The binder covers a surface of a bacterial TNT domain-containing protein that is formed mostly by loops, where exposed backbone lies among aromatic and charged side chains. The starting design is a helical minibinder of 65 residues. All structures here are modelled, and every effect on binding is a prediction drawn from them rather than a measurement.

Target sequence: MDEAGHIIWPPNRGFAGEPKSTFLETGSRVDRYGYEGGTFVSPEGTPYLNRSLAPGTDLQPYNVYEVVKPVEVQAGEIAPWFDQPGGGLQYEFSKPINELIEDGTLRRVGP

Starting binder sequence: SVEEFLKDYSPEMRREAMRLFEKVKNFSLRKAKSFLQKSGVNPHYVDLVLDAWVVYKEEQAAANQ

Predicted structure:
Amino acid sequence: MDEAGHIIWPPNRGFAGEPKSTFLETGSRVDRYGYEGGTFVSPEGTPYLNRSLAPGTDLQPYNVYEVVKPVEVQAGEIAPWFDQPGGGLQYEFSKPINELIEDGTLRRVGP
Amino acid sequence: SVEEFLKDYSPEMRREAMRLFEKVKNFSLRKAKSFLQKSGVNPHYVDLVLDAWVVYKEEQAAANQ
Repeated sequence: MDEAGHIIWPPNRGFAGEPKSTFLETGSRVDRYGYEGGTFVSPEGTPYLNRSLAPGTDLQPYNVYEVVKPVEVQAGEIAPWFDQPGGGLQYEFSKPINELIEDGTLRRVGP
Repeated sequence: SVEEFLKDYSPEMRREAMRLFEKVKNFSLRKAKSFLQKSGVNPHYVDLVLDAWVVYKEEQAAANQ
């Protein structure tokens, strides 16, 4: 946080370096702390401290999604931030997750 | 509720996220995303506010059941 208590968000959309375009293949699983309004996920099981998420995010719902149709993402290593070491991978979709579920690209993995 | 979604974040983060959410709560998802991006909001903060938007819309849908 800065001197005024405001959140200082990571530069470069949270990537440690330049992300690369790649496709997630059918059967891949990714996860996220939060809801389906966002676009950032990680490979299923990425340790929380490797995600450099804003304080409090670990208390959000944990969701897993399965890739049904190959989908393009920007992929890269996560920078250290929020006093977390980073080092995990993040994938950034070009569309909100709920749109990808509605068009059949992703499905929510339930119990 | 949106308030419950944000409750575990810092007071400053809750206040700003709520302020941004209130500006976009009656927009479509696409318009909300575009508005926040054009406003220069960090992509991860856009992510958070759009999750709040989804929570709000799901709450409204449930209220109509």

The binder's fourth helix lies along the target's Y35 to F40 segment and near its R13 and R32, while earlier parts of the binder reach target W9, Q60 and P96. Each variant carries mutations in the binder and is compared with the parent sequence, the best design up to that point.

## Variant 1: Y9T, M13Y, H44L

Together, Y9T, M13Y and H44L give a much lower predicted affinity, and the starting design remains the parent sequence. There, binder Y9 lies across target P55 to T57 and hydrogen-bonds to T57, binder M13 touches target I7, W9 and A54, and binder H44 hydrogen-bonds to the target's R13 backbone. Threonine has less reach than tyrosine, and leucine lacks histidine's polar ring, but the variant cannot be placed reliably and no single cause stands out.

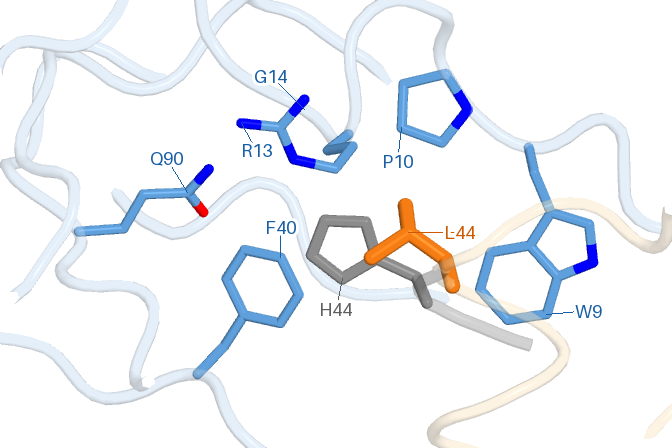
H44L beside target W9, R13 and F40, with the old side chain gray, the new one orange and target residues blue. These views use one predicted model apiece and draw its polar contacts as dashes; the text goes by what most predictions agree on, which may be fewer bonds.

## Variant 2: K33F

K33F, in the third helix, makes the modelled interaction stronger. The lysine touches target P96 and hydrogen-bonds to the S94 backbone. Phenylalanine gives up that bond but rests against target T39, S94, K95 and P96, and binder R30 gains a backbone hydrogen bond to target E99. A nonpolar group probably suits this patch better than a positive charge near target K95. K33F enters the parent sequence.

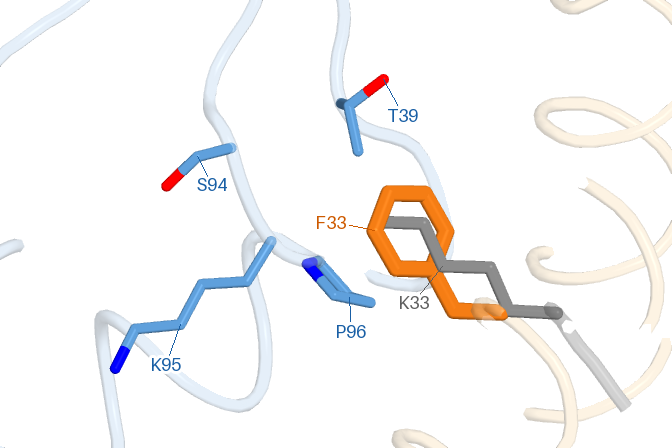
K33F with target T39, S94, K95 and P96.

## Variant 3: R30K

With R30K, predicted affinity is essentially unchanged, and the mutation is not retained. Both third-helix residues make a backbone hydrogen bond to target E99, but arginine's salt bridge to E99 becomes a simple contact with lysine. That salt bridge appears to add little.

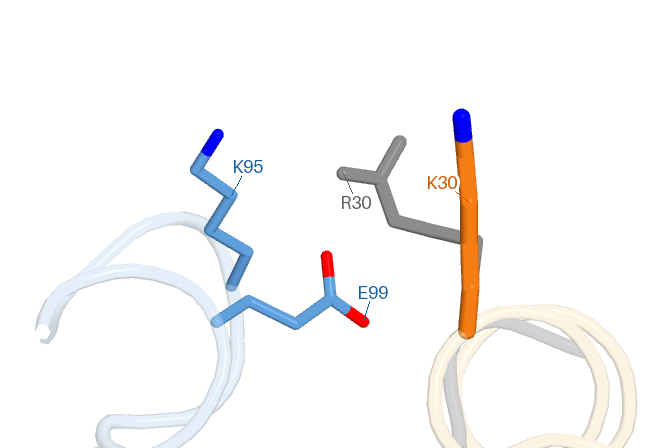
R30K near target K95 and E99.

## Variant 4: P43G, H44N, D51N

The modelled interaction gets weaker with P43G, H44N and D51N, all in the fourth helix, so the parent sequence stands. Binder P43 and H44 normally cover target R13 and F40, and binder D51 forms a salt bridge with target R32. The mutations shrink the first pair and neutralize the aspartate. Any of them could contribute, and the variant's position on the target is too uncertain to tell.

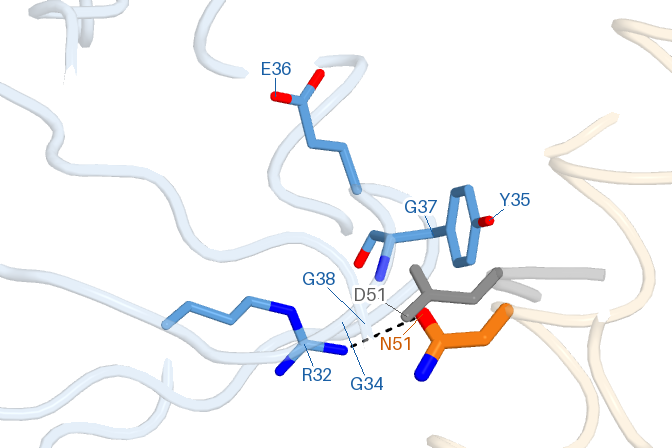
D51N with target R32 and the G34 to G38 loop.

## Variant 5: F5L, N42M, L50V

Combining F5L, N42M and L50V lowers predicted affinity sharply, and the variant is discarded. In the parent sequence, binder F5 in the first helix contacts target Y35 and Q60, loop residue N42 meets target W9, and binder L50 covers target G37. Smaller side chains at 5 and 50 may leave gaps, and methionine may crowd the loop, but no dependable complex emerges to test either idea.

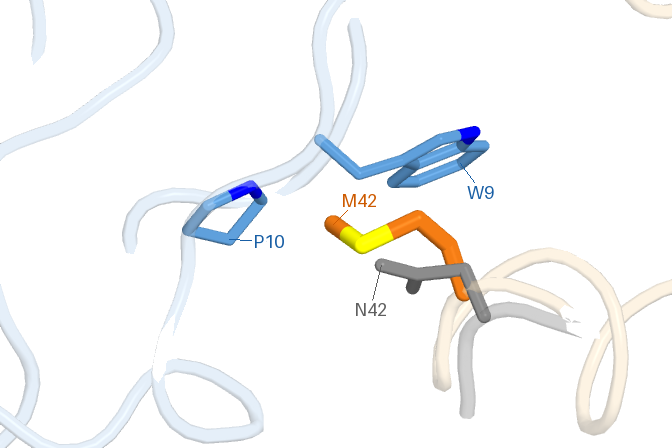
N42M near target W9 and P10, with the variant laid onto the earlier design's pose.

## Variant 6: F33L

F33L leaves the modelled interaction about as strong as before, and phenylalanine stays. Leucine keeps the contact with target P96 but loses T39, S94 and K95. Elsewhere, binder N42 recovers a hydrogen bond to the target's P10 backbone, and binder V54 reaches target G37. The advantage over lysine therefore seems to come from nonpolar character more than from the aromatic ring.

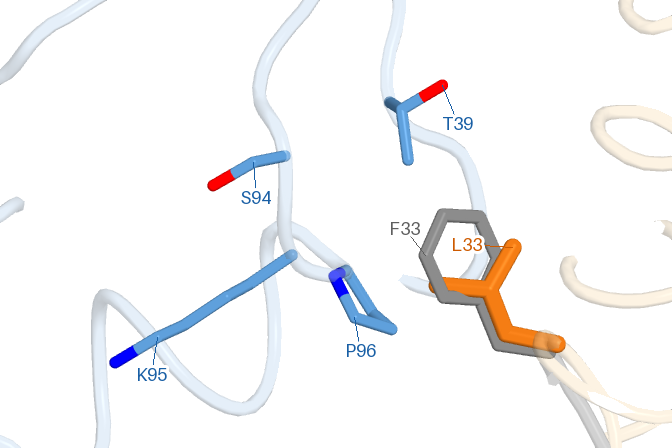
F33L with target T39, S94, K95 and P96.

## Variant 7: Q37T

Predicted affinity holds steady with Q37T, which is not carried forward. Neither glutamine nor threonine at this third-helix position touches the target consistently, so the exchange has little to act on.

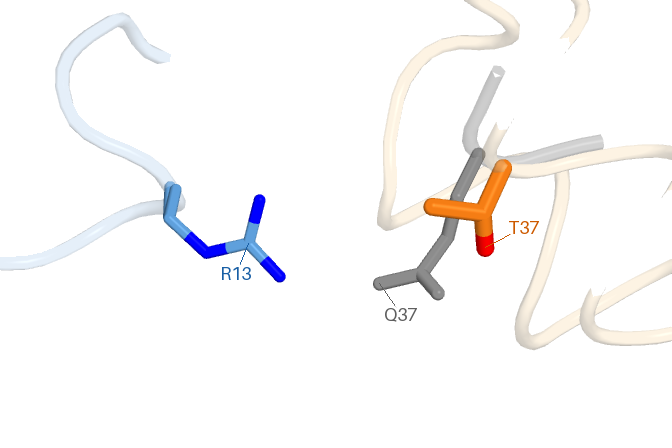
Q37T shown with target R13.

## Variant 8: D8E

D8E makes no appreciable difference to predicted affinity, and the parent sequence is kept. The aspartate, in the loop after the first helix, touches target L59. The longer glutamate also reaches target G56, but it keeps the same charge and the added contact brings no evident benefit.

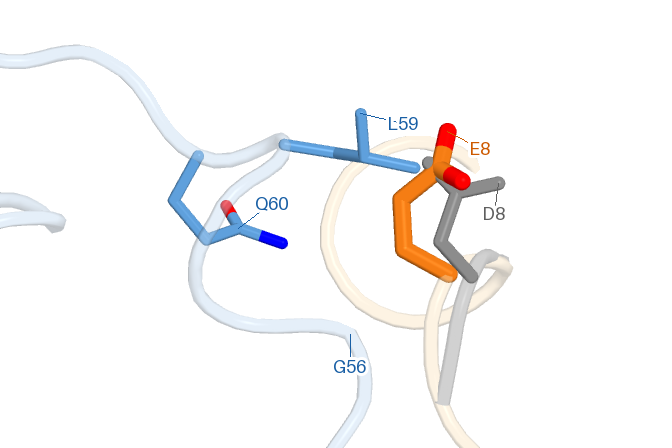
D8E near target G56, L59 and Q60.

## Variant 9: P43Y

With P43Y, the modelled interaction is neither stronger nor weaker, and proline is retained. Tyrosine lies against target R13 and F40 just as proline does, while neighbouring binder H44 loses both contacts and its hydrogen bond to the R13 backbone. The larger ring may make up for what it displaces.

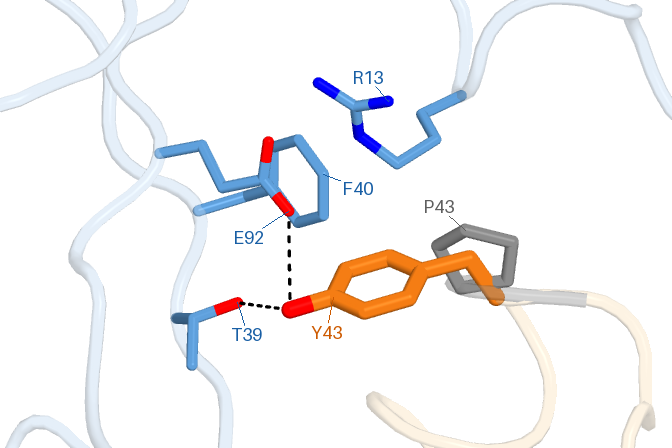
P43Y with target R13, T39, F40 and E92.

## Variant 10: R30Y, P43L, D47S

Predicted affinity is far lower for R30Y, P43L and D47S together, and none is kept. The variant has no well-defined binding position. In the parent sequence, binder D47 pairs with target R32 and hydrogen-bonds to the T39 and F40 backbone, and serine lacks both its charge and its reach. D47S is a plausible cause because positions 30 and 43 each tolerate another substitution, although tyrosine and leucine there are untested alone.

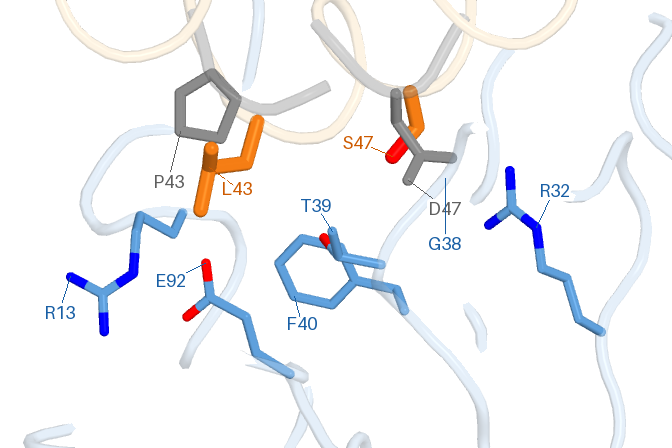
D47S and P43L with target R13, R32, G38, T39 and F40.

## Variant 11: Y9W, D51F

Y9W with D51F greatly weakens the modelled interaction, leaving the parent sequence in place. Tryptophan removes the hydroxyl of binder Y9, which hydrogen-bonds to target T57. Phenylalanine can reproduce neither binder D51's salt bridge to target R32 nor its hydrogen bonds to the backbone of Y35, G37 and G38. The resulting complex is unreliable, and the two effects cannot be separated.

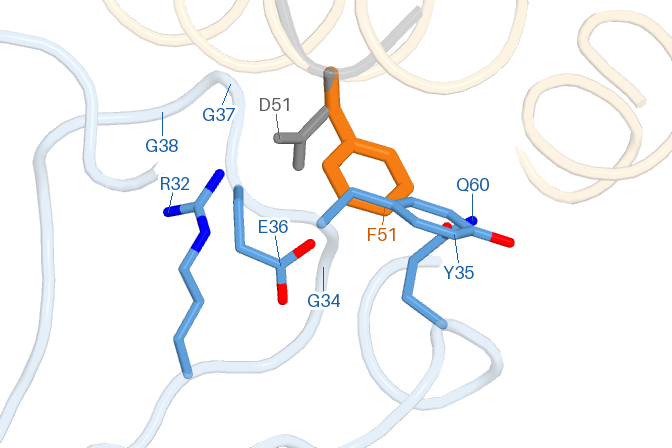
D51F near target R32 and G34 to G38, with the variant laid onto the earlier design's pose.

## Variant 12: D51H

D51H alone gives a much lower predicted affinity and is rejected. No reliable binding arrangement survives this single change. A compact carboxylate can accept hydrogen bonds from the target's glycine-rich loop while balancing the charge of target R32. Histidine is polar but bulkier and not negatively charged, which probably explains the loss.

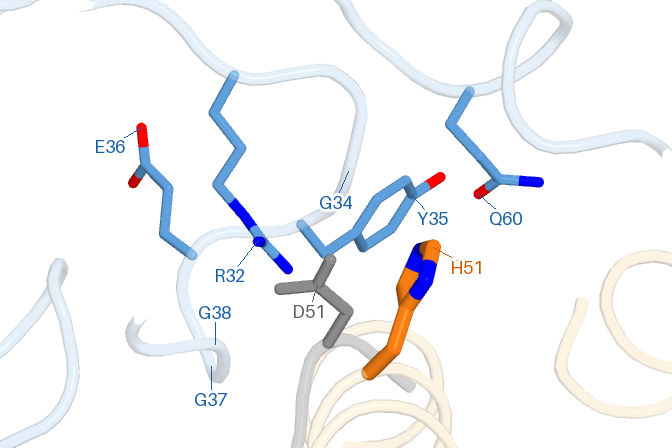
D51H with target R32, G34 to G38 and Q60.

## Variant 13: S10G, D47E

For S10G with D47E, predicted affinity is lower, so both are dropped. Glutamate preserves binder D47's salt bridge to target R32 and its backbone hydrogen bonds, and loop residue S10 only grazes target M1 and I7 to begin with. However, binder Y9 loses target P55 and its hydrogen bond to T57, while binder D8 gains one to target Q60. Glycine may loosen this loop, or the longer acid may shift the binder.

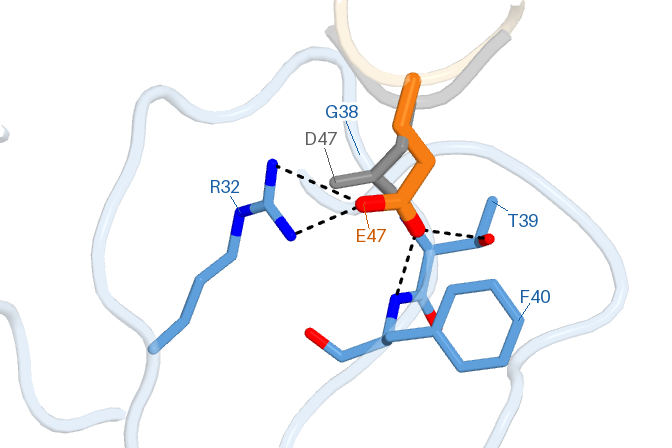
D47E with target R32, G38, T39 and F40.

## Variant 14: D8N, S34K, Y45A

The modelled interaction becomes much stronger with D8N, S34K and Y45A, and all three join the parent sequence. Their own contacts do not explain the gain: binder position 8 still touches target L59, position 34 has no lasting contact, and position 45 still meets target W9. Elsewhere, binder Y9 reaches target A54 and binder M13 reaches target F82, while binder R30 loses its backbone hydrogen bond to target E99. Removing the bulky tyrosine may let the binder settle differently, but no mutation can be credited individually.

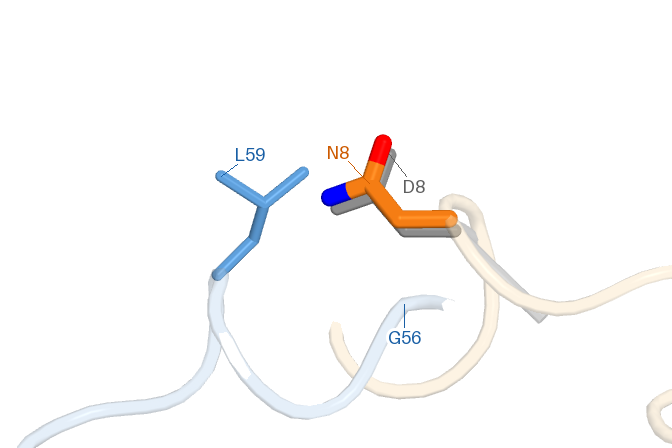
D8N near target G56 and L59.

## Variant 15: M13Y, L50Q

M13Y and L50Q bring a large drop in predicted affinity and are not adopted. In the second helix, tyrosine keeps methionine's contacts with target I7, W9 and F82 but loses A54, and binder Y9 loses target Q60. Glutamine still covers target G37, now with a polar group in place of leucine. A rigid ring at 13 may fit poorly, or position 50 may need to be nonpolar. M13Y also appears in variant 1, but never alone.

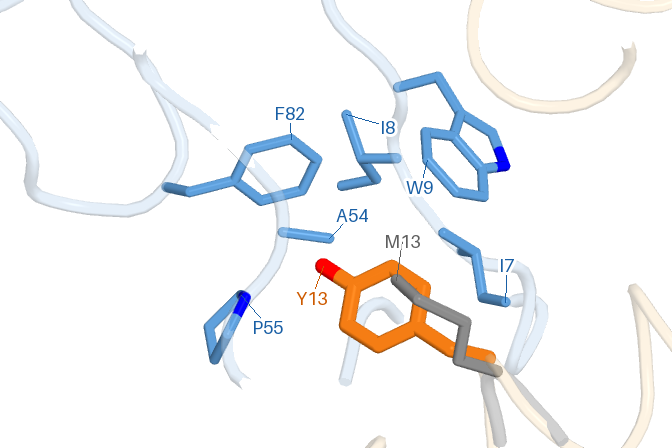
M13Y among target I7, W9, A54 and F82.

## Variant 16: M13I, R30K

Predicted affinity is higher with M13I and R30K, which are both carried forward. Of methionine's partners, isoleucine keeps only target I7, so broader packing is not the reason. Binder R30 in this parent sequence pairs with target E99 but also sits near the like-charged target K95. Lysine simply touches E99, which may ease repulsion. R30K makes no difference in variant 3, hinting at a role for M13I, but the background has since changed.

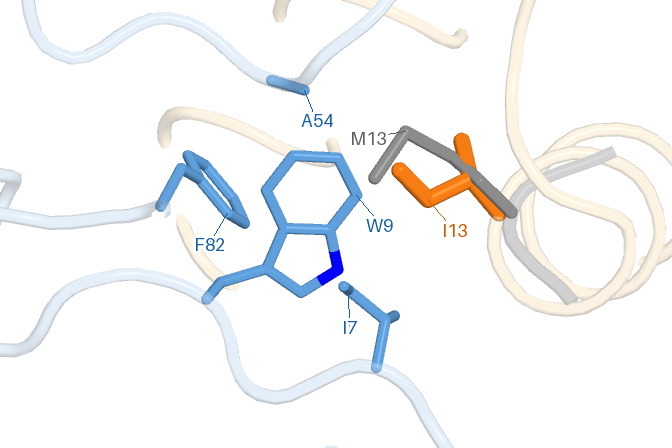
M13I with target I7, W9, A54 and F82.

## Variant 17: D51L

D51L makes the modelled interaction far weaker, and aspartate stays. The binder again lacks a credible position on the target. Leucine is close to aspartate in shape, yet its side chain cannot pair with target R32 or hydrogen-bond to the backbone of Y35, G37 and G38. This suggests that the site depends on the carboxylate's chemistry as well as its size.

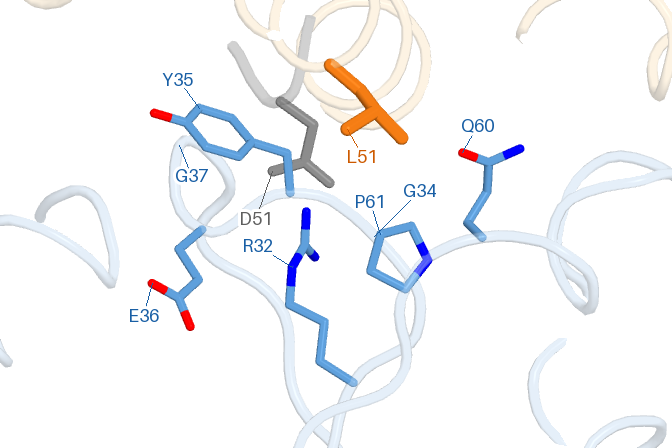
D51L with target R32, G34 to G37 and Q60.

## The final design

The best design is variant 16, which differs from the start by D8N, M13I, R30K, K33F, S34K and Y45A. Its predicted affinity is much higher than the starting design's, and its interface is modelled with confidence.

Final binder sequence: SVEEFLKNYSPEIRREAMRLFEKVKNFSLKKAFKFLQKSGVNPHAVDLVLDAWVVYKEEQAAANQ

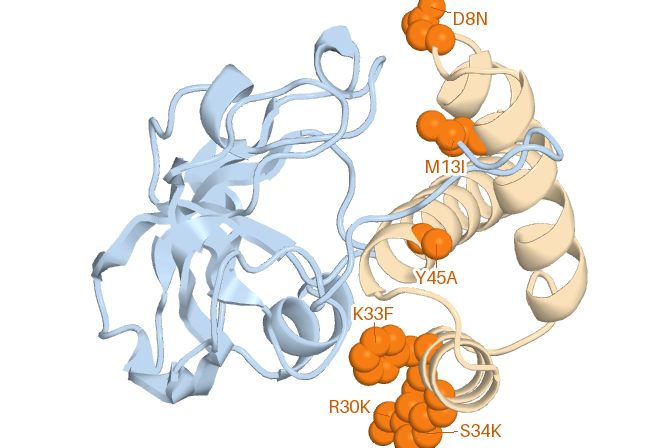
The whole final complex, with the target pale blue, the binder pale orange and side chains that differ from the start as orange spheres.

## What the target wants

The predictions favor two acids on the binder's fourth helix, D47 and D51, facing target R32 and the exposed backbone between Y35 and F40. The evidence is firmest at 51, where histidine or leucine alone is very costly and every variant lacking aspartate fares worse. Aspartate is also the safer choice at 47, although its replacements come only in combinations.

Around this polar center, the predictions favor a nonpolar residue at binder position 33, phenylalanine or leucine, against target P96. Binder F5 at target Y35, Y9 at target T57, H44 at target W9 and R13, and L50 at target G37 are worth preserving, though none is tested individually. The best design also has isoleucine at 13 against target I7 and alanine at 45 against target W9, each gained alongside other mutations. Binder positions 8, 30, 37 and 43 tolerate the single substitutions tried.

The changes to avoid are removing the carboxylate at 51, restoring lysine at 33 and, less certainly, placing tyrosine at 13. Extra contacts alone do not reliably raise predicted affinity on this surface.